# Mutating a nanobody against an AMP-dependent synthetase and ligase

The target was an AMP-dependent synthetase and ligase from the Terrabacteria group; the sequence used may represent a single domain.

Target sequence: MLSPSRNVSRLLTDTASRHPERTAIVFGDDRITYAALDAAANRVANLLASRGIQPGDKVALSCPNVPHFSSVYFGILKAGAAVVPLNVLLRSGEIAYHLADSDAKAYFAFEGTPELAIAQAAWEGFRATDGCTEFFLIESGGAAGAGHRSRTRRPSPSSP

The binder was a nanobody of 122 residues.

Starting sequence: QVQLQESGGGSVQAGGSLKLSCAASGRTFGIRSMGWFRQAPGQDREFVATITSDGSTRYADSVKGRFTISRDNAKNTGYLQMNSLKPEDTAVYYCAASRFYELRSVDEVDYWGQGTQVTVSS

Backbone model:
């Protein structure tokens, strides 16, 4: 029986299978296909599994409304985990409280900008929490949308 | 965005010591894991050592007890102290940084330095 999280993630998987080159996300001048979004979400799911995240676990996410949000969000769902969304304006004490209260096992935080230091507050909140043992930055300018923007490096992470 | 620059490489006799430095830029370096990797001619880049932002370390078996990784986040700098060097340690050494709190493999590296040559003579 698929978890509710995995049932929702199948909407992406099924659409990417049927319409791989169709645009899933438009963000400024960037267009991200369903195939690219699905591939990025799969990498997130594989990462979570490799770090011991189990179906039913909670994974926190601090990310503004940029394409990376969708990749990580669906990746968490593909892993069978629940997303604990945290407002990007939260301070570290509030973050620590929510990580502990939700029993989140992992935490993805957007790198942020000089004007909005999401990553630093997230890191400090993570450090203040015992139960959350995995912390990942979401790069603002890195290999987002790996399918179009960048060729996979050799060897690729263990993705099909 | 992180830029990395290695220094401290050079030539040394077997049994000698070298200390590599990795100067970093970027406002998030202090929360990222970092590491050292090396590449001998004709071989793949291999893991040497990693350190989390708060000081937990891991080493390849071939360097345990001889190499020590450290970092100074206030100076945005990482270090690799290499003692009891052997000819098989000859390689280009690369500093690495990751979006991950714990860097476990070459595939998790997001930023590489340009490399610094270490040559160990018999």
């Amino acid at each position: 029986m698929l978890s509710p999280s995995r049932n929702v993630s199948r909407l992406l998987t099924d659409t990417a299978s049927r319409h791989p080159e169709r645009t899933a996300i438009v963000f400024g001048d960037d267009r991200i296909t369903y195939a690219a979004l699905d591939a990025a979400a799969n990498r997130v799911a594989n990462l979570l599994a490799s770090r011991g995240i189990q179906p039913g676990d909670k994974v926190a996410l601090s990310c503004p409304n940029v394409p990376h949000f969708s990749s990580v969000y669906f990746g968490i769902l593909k892993a069978g985990a629940a997303v604990v969304p945290l407002n990007v304006l939260l301070r570290s004490g509030e973050i620590a409280y929510h990580l502990a209260d939700s029993d989140a096992k992992a935490y993805f935080a957007f790198e942020g900008t000089p004007e909005l230091a999401i990553a630093q507050a997230a890191w400090e909140g993570f450090r203040a929490t015992d139960g959350c043992t995995e912390f990942f930055l979401i790069e603002s300018g890195g290999a987002a949308g790996a399918g179009h923007r960048s060729r996979t490096r050799r060897p690729s992470p263990s993705s099909p | 965005q992180v830029q990395l620059q290695e220094s401290g490489g050079g030539s040394v006799q077997a049994g000698g010591s070298l200390k590599l430095s990795c100067a970093a830029s970027g406002r998030t370096f202090g929360i990222r894991s970092m590491g050292w990797f090396r590449q001998a001619p004709g071989q793949d880049r291999e893991f040497v050592a990693t350190i989390t932002s708060d000081g937990s370390t891991r080493y390849a078996d071939s360097v345990k007890g001889r190499f020590t990784i450290s970092r100074d986040n206030a100076k945005n700098t990482g270090y690799l102290q290499m003692n009891s060097l052997k000819p098989e340690d000859t390689a280009v050494y690369y500093c690495a940084a990751s979006r991950f709190y714990e860097l476990r493999s070459v595939d998790e590296v997001d930023y590489w330095g340009q490399g610094t040559q270490v040559t160990v003579s018999s």

The site on the target comprised a strand (Glu134 to Glu139), helical residues including Leu47, Arg51, Ala119 and Trp123, and loops including Glu111 to Pro114. Numbering runs sequentially along each chain and follows no antibody scheme. All structures and binding outcomes here were predicted by computation, and none was measured.

## 1. Arginine 104 to aspartate

In the binder's CDR3, Arg104 formed a salt bridge with target Glu134 and lay against target Arg51, despite their shared charge. With aspartate, computed binding went down sharply, and the starting design remained the current lead. No reliable placement of the variant emerged. A short acid would presumably forfeit the salt bridge and repel Glu134.

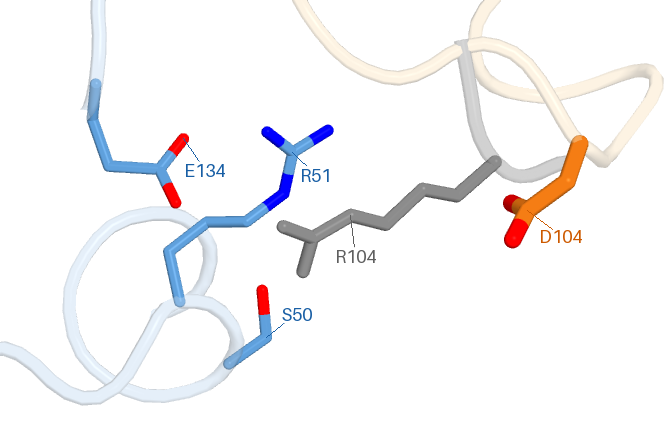
Arginine 104 (gray) to aspartate (orange), with the variant overlaid on the earlier pose and target Ser50, Arg51 and Glu134 in blue. In every panel, a dashed line is a polar contact in that particular model; a bond that most other predictions lack is treated as absent in the text.

## 2. Isoleucine 31 to valine

Ile31 of CDR1 rested on a hydrophobic patch formed by target Ala119, Trp123 and Leu137. The valine variant was predicted to bind worse and was dropped. Valine reached the same residues plus target Gln120, while binder Arg99 lost contact with target Glu139. Being one carbon smaller, valine may have filled the patch less snugly.

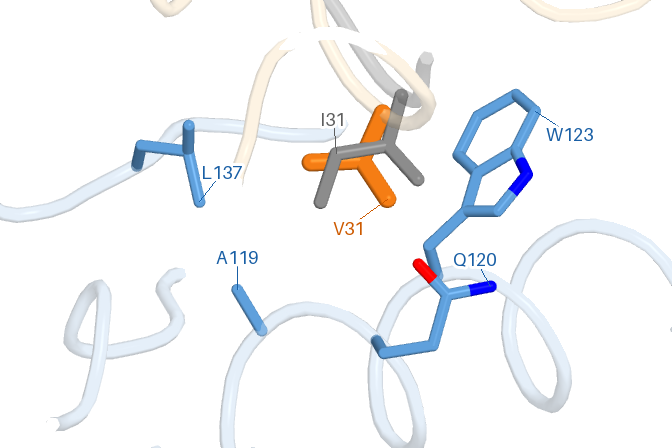
Isoleucine 31 to valine, beside target Ala119, Gln120, Trp123 and Leu137.

## 3. Arginine 99 to tyrosine and aspartate 107 to tyrosine

In CDR3, Arg99 made a backbone-to-backbone hydrogen bond with target Leu137 and leaned on Leu137 and Glu139; binder Asp107 had no consistent partner on the target. Together, the mutations were predicted to destabilize the complex severely, and neither was kept. The variant could not be placed with confidence. A rigid ring at 99 might have crowded the target strand, but the two effects could not be separated.

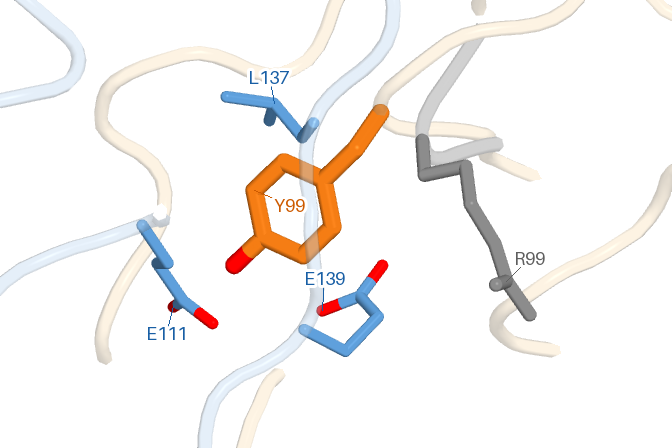
Arginine 99 to tyrosine, overlaid on the earlier pose near target Glu111, Leu137 and Glu139.

## 4. Arginine 99 to serine

The same binder arginine, lying along target Leu137 and Glu139, was next mutated alone. Predicted binding improved, making this variant the current lead. Ser99 preserved the backbone hydrogen bond and packing with Leu137, and binder Thr28 gained a hydrogen bond to target Glu111. Backbone pairing needs no long side chain, and a small one may have let the loops settle more comfortably.

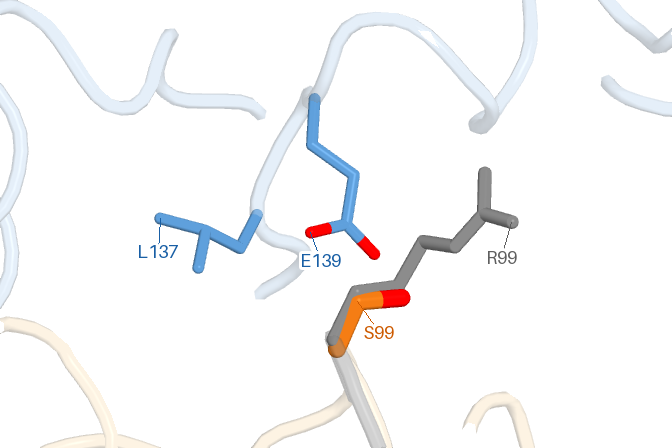
Arginine 99 to serine, with target Leu137 and Glu139.

## 5. Phenylalanine 100 to methionine and arginine 104 to tryptophan

Phe100 of CDR3 nestled against target Leu47 and Phe136, while binder Arg104 paired with target Glu134. Computed binding fell steeply when both were replaced, so the current lead stood. There was no trustworthy model of the complex. Losing the aromatic packing, the salt bridge or both could have been responsible.

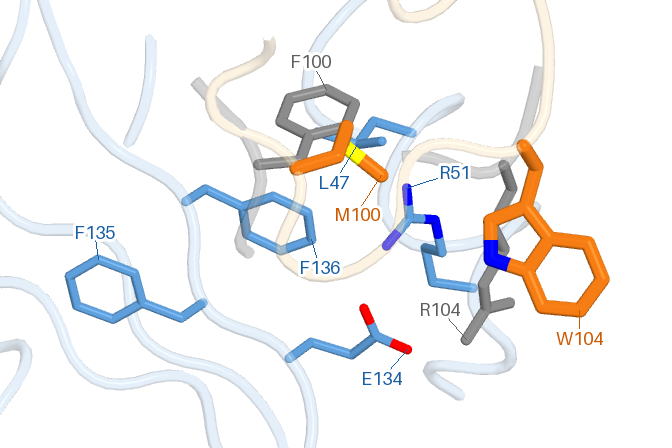
Phenylalanine 100 to methionine and arginine 104 to tryptophan, overlaid on the earlier pose near target Leu47, Arg51, Glu134 and Phe136.

## 6. Isoleucine 31 to leucine and serine 99 to methionine

Binder Ile31 and Ser99 both touched target Leu137, with Ile31 also meeting Ala119 and Trp123. This pair of mutations was predicted to diminish binding greatly and was discarded. The binding geometry was left uncertain. Leucine's different branching or methionine's length may have fitted poorly around Leu137.

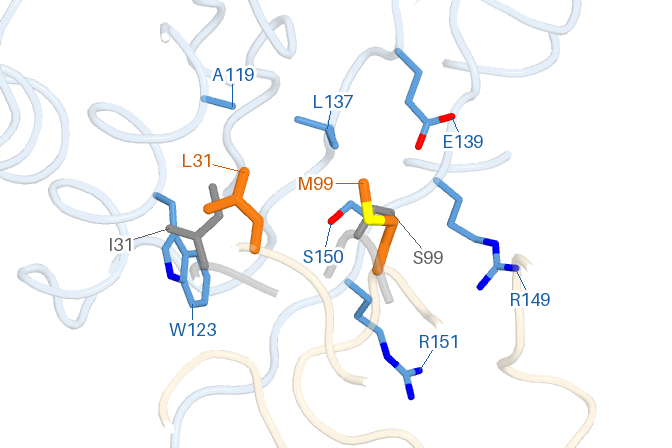
Isoleucine 31 to leucine and serine 99 to methionine, with target residues including Ala119, Trp123, Leu137 and Glu139.

## 7. Isoleucine 31 to tyrosine and aspartate 110 to phenylalanine

Binder Ile31 occupied the hydrophobic patch, whereas Asp110 of CDR3 sat near another negative charge, target Glu139. The double mutant was predicted to bind better and became the current lead. In a shifted pose, Tyr31 touched target Ala119, Gln120 and Trp123 but not Leu137, and Phe110 lay against target Glu139 and His148. Trading repulsion for packing was a plausible benefit, although this variant alone could not assign the credit.

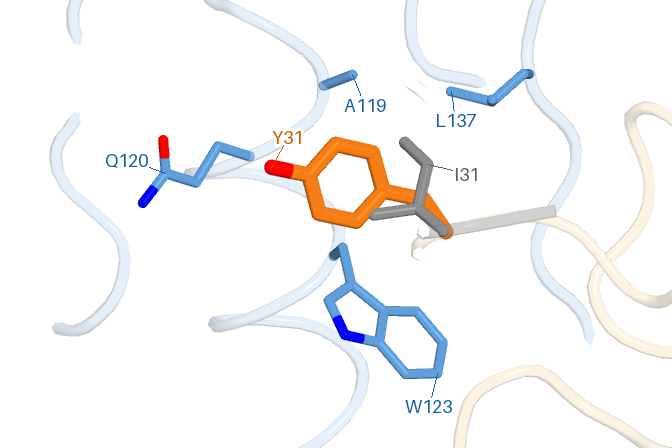
Isoleucine 31 to tyrosine, among target Ala119, Gln120, Trp123 and Leu137.

## 8. Tyrosine 31 to isoleucine

Binder Tyr31, in contact with target Ala119, Gln120 and Trp123, was returned to isoleucine. Computed binding went up, giving a new current lead that retained Ser99 and Phe110. The pose shifted again, and Ile31 regained target Leu137, suggesting a better fit to the nonpolar patch. This design differed from variant 4 only by Phe110, which therefore accounted for the gain over that variant.

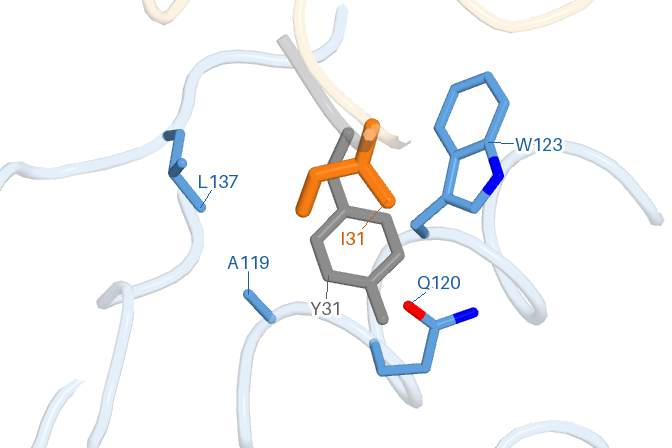
Tyrosine 31 to isoleucine, with target Ala119, Gln120, Trp123 and Leu137.

## 9. Arginine 27 to asparagine and glutamate 102 to glutamine

Arg27 of CDR1 hydrogen-bonded to the backbone of target Gly112 and stretched across Thr113 and Pro114. In CDR3, the backbone of Glu102 bonded to target Arg51. Predicted binding was greatly reduced, and the pair was rejected. The nanobody adopted a different pose, with Asn27 lacking any steady contact and the Gln102 backbone bonding to target Gln120. Asparagine may have been too short to hold the target loop, though either mutation could have contributed.

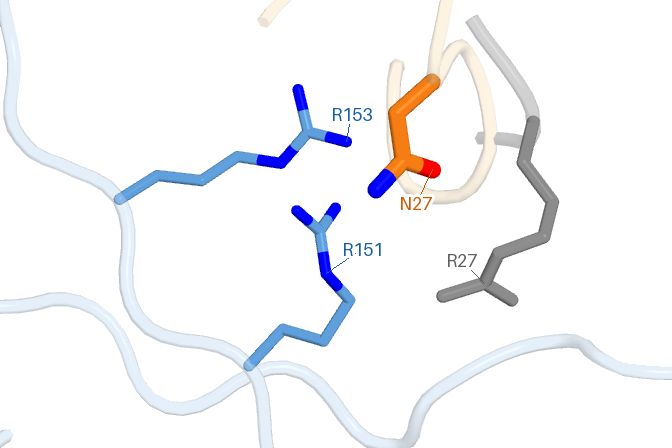
Arginine 27 to asparagine, with the old binder overlaid on the new pose near target Arg151 and Arg153.

## 10. Aspartate 54 to histidine

In the current lead, Asp54 of CDR2 rested against target Trp123. Histidine was predicted to destabilize the complex markedly and was not retained. It only grazed target Trp123 and Arg127 as the nanobody shifted, and the backbone of binder Gln1 gained a hydrogen bond to target Glu111. The larger ring may not have fitted where aspartate did.

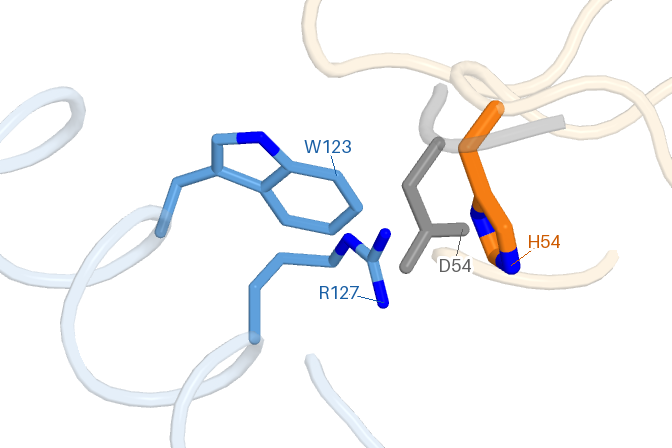
Aspartate 54 to histidine, beside target Trp123 and Arg127.

## 11. Aspartate 54 to serine

The same binder aspartate beside target Trp123 was changed to serine. Computed binding dropped a long way, so Asp54 stayed. Serine scarcely reached Trp123. In the shifted pose, binder Ile31 exchanged target Leu137 for Phe135, and binder Gln1 again bonded to target Glu111. Since larger and smaller replacements both fared poorly, aspartate's shape or charge probably mattered, perhaps because target Arg127 was nearby.

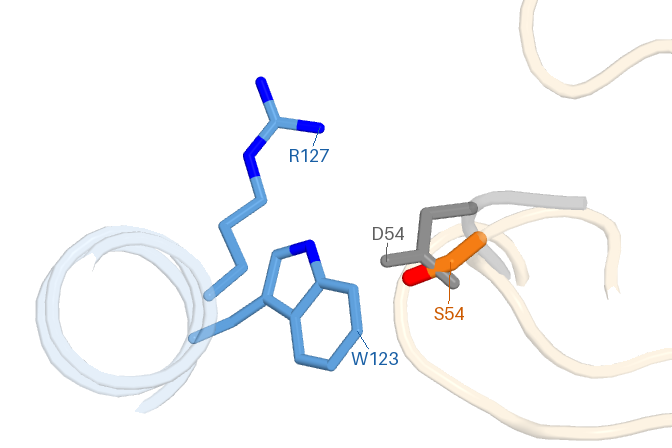
Aspartate 54 to serine, with target Trp123 and Arg127.

## 12. Arginine 104 to tryptophan

Binder Arg104, which contacted target Arg51 and Glu134, now became tryptophan with no accompanying mutation. The variant was predicted to bind far worse and was set aside. Trp104 merely brushed target Ser159 and Pro160. The pose shifted, and packing was lost between binder Asp54 and target Trp123, and between binder Tyr101 and target Phe135. Together with variant 1, this suggested that the salt bridge outweighed any repulsion from Arg51.

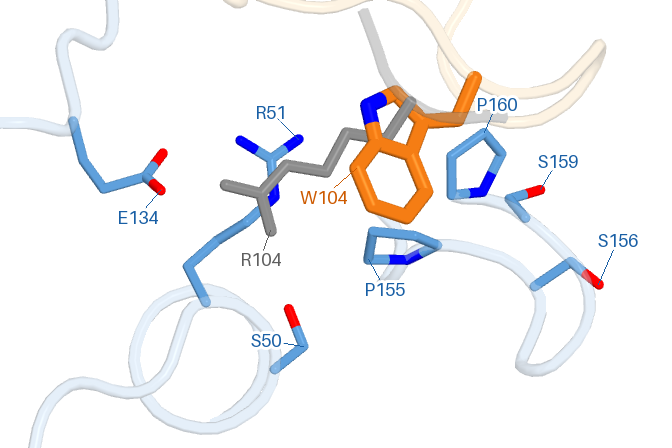
Arginine 104 to tryptophan, with target residues including Arg51, Glu134, Ser159 and Pro160.

## 13. Tyrosine 101 to methionine

Tyr101 of CDR3 sat among target Trp123, Phe126 and Phe135, pairing its backbone with that of Phe135. Methionine was predicted to diminish binding substantially, leaving the current lead in place. It kept the backbone bond but packed only against Phe126. As the nanobody shifted, its Thr28 lost target Glu111 and its Asp54 lost target Trp123. A flexible chain apparently could not replace a broad ring in this aromatic cluster.

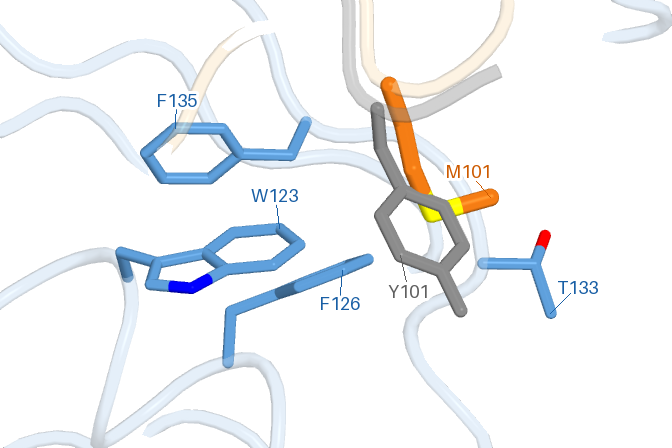
Tyrosine 101 to methionine, among target Trp123, Phe126, Thr133 and Phe135.

## 14. Serine 53 to lysine

Ser53 of CDR2 lay against target Trp123. With lysine, predicted binding was much reduced, and serine was kept. The nanobody took up a different pose in which Lys53 had no lasting target contact. The space beside Trp123 may have been too tight for a long, charged side chain.

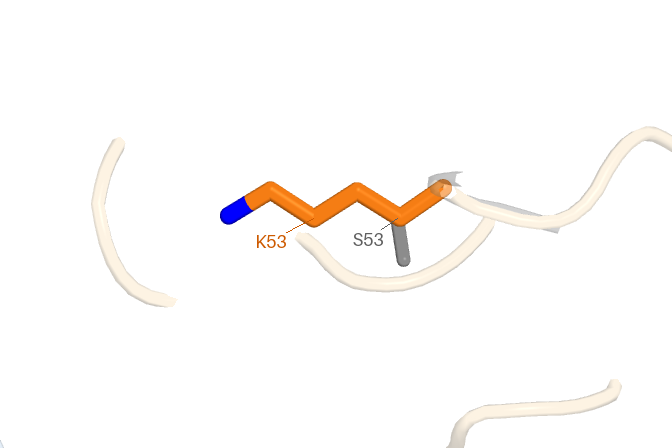
Serine 53 to lysine, with the old binder overlaid on the new pose.

## 15. Tyrosine 101 to phenylalanine and arginine 104 to lysine

Binder Tyr101 occupied the target's aromatic cluster, and binder Arg104 bridged to target Glu134. These two conservative mutations sent computed binding sharply down and were not carried forward. Phe101 kept the backbone bond to target Phe135 but packed only against Trp123. Lys104 stayed beside target Arg51 without the salt bridge, and binder Asp54 lost Trp123 in the shifted pose. Uncompensated repulsion, poorer aromatic packing or both might explain the result.

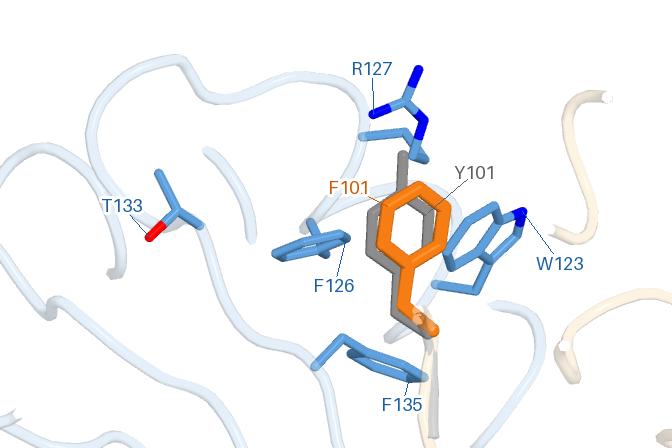
Tyrosine 101 to phenylalanine, with target residues including Trp123, Phe126 and Phe135.

## 16. Threonine 28 to glycine and serine 53 to glutamate

Thr28 of CDR1 touched and hydrogen-bonded to target Glu111, while binder Ser53 met target Trp123. The combination was predicted to destabilize the complex greatly and was dropped. In the different pose that resulted, neither new residue held a steady contact. Glycine lacks threonine's hydroxyl, and glutamate may have crowded Trp123, but their separate effects remained unknown.

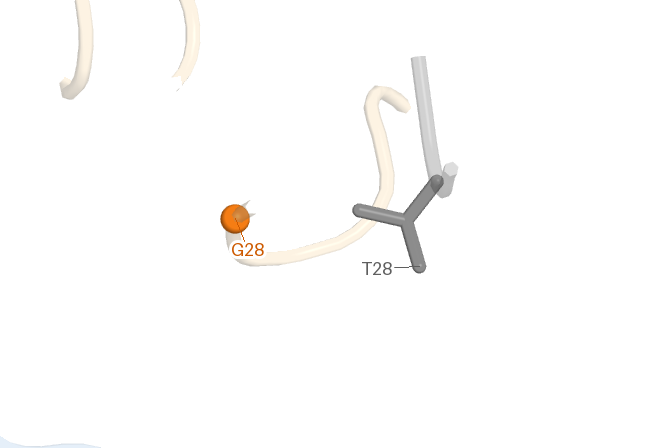
Threonine 28 to glycine, with the old binder overlaid on the new pose.

## 17. Threonine 28 to lysine

Binder Thr28, the hydrogen-bonding partner of target Glu111, was replaced with lysine. The variant was predicted to bind much worse, and the current lead was retained. No dependable pose emerged, so contacts could not explain the loss. Lysine might have been expected to attract Glu111, but opposite charges help only when the geometry allows.

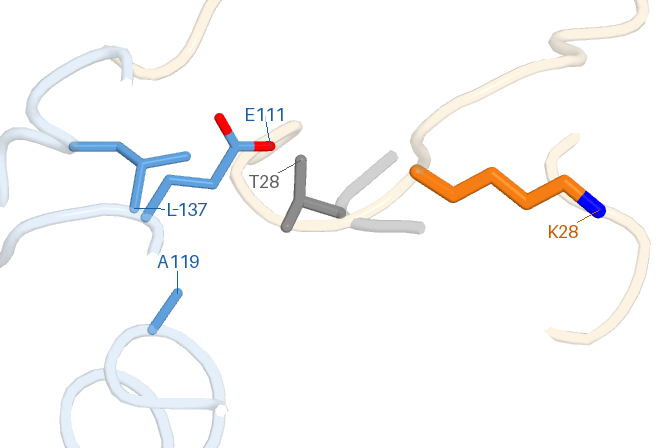
Threonine 28 to lysine, overlaid on the earlier pose near target Glu111, Ala119 and Leu137.

## The final design and what the target favors

Variant 8 was the best overall, differing from the start by arginine 99 to serine and aspartate 110 to phenylalanine. It was predicted to bind far better than the starting design, with a confidently modelled interface.

Final sequence: QVQLQESGGGSVQAGGSLKLSCAASGRTFGIRSMGWFRQAPGQDREFVATITSDGSTRYADSVKGRFTISRDNAKNTGYLQMNSLKPEDTAVYYCAASSFYELRSVDEVFYWGQGTQVTVSS

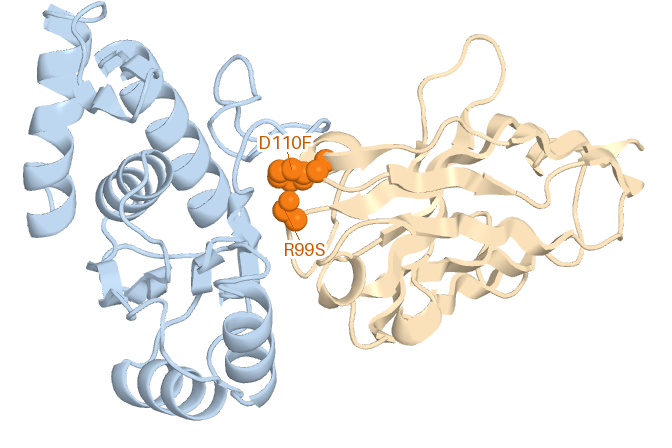
The whole final complex, with the target pale blue, the binder pale orange and the side chains that differ from the start as orange spheres.

The predictions favored a CDR3 that paired its backbone with target Leu137 and Phe135 through a small serine at 99 and a tyrosine at 101, whose ring joined the cluster around target Trp123. Binder Phe100, never mutated alone, covered target Leu47 and Phe136. Arginine was preferred at 104, bridging to target Glu134, and phenylalanine over aspartate at 110, beside target Glu139.

In the other binder loops, the models favored isoleucine at 31 for the hydrophobic patch, compact Ser53 and acidic Asp54 against target Trp123, and the hydrogen-bonding Arg27 and Thr28 along the target's Glu111 loop. Salt bridges from binder Arg32 to target Glu111 and Glu139, and from binder Glu108 to target Arg51, were present but untested.

The predictions argued against an acid at binder position 104 or 110, long charged side chains at 28 or 53, and losing the ring at 101. Even a mutation as mild as isoleucine 31 to valine lowered computed binding, so chemical similarity was no guarantee of fit.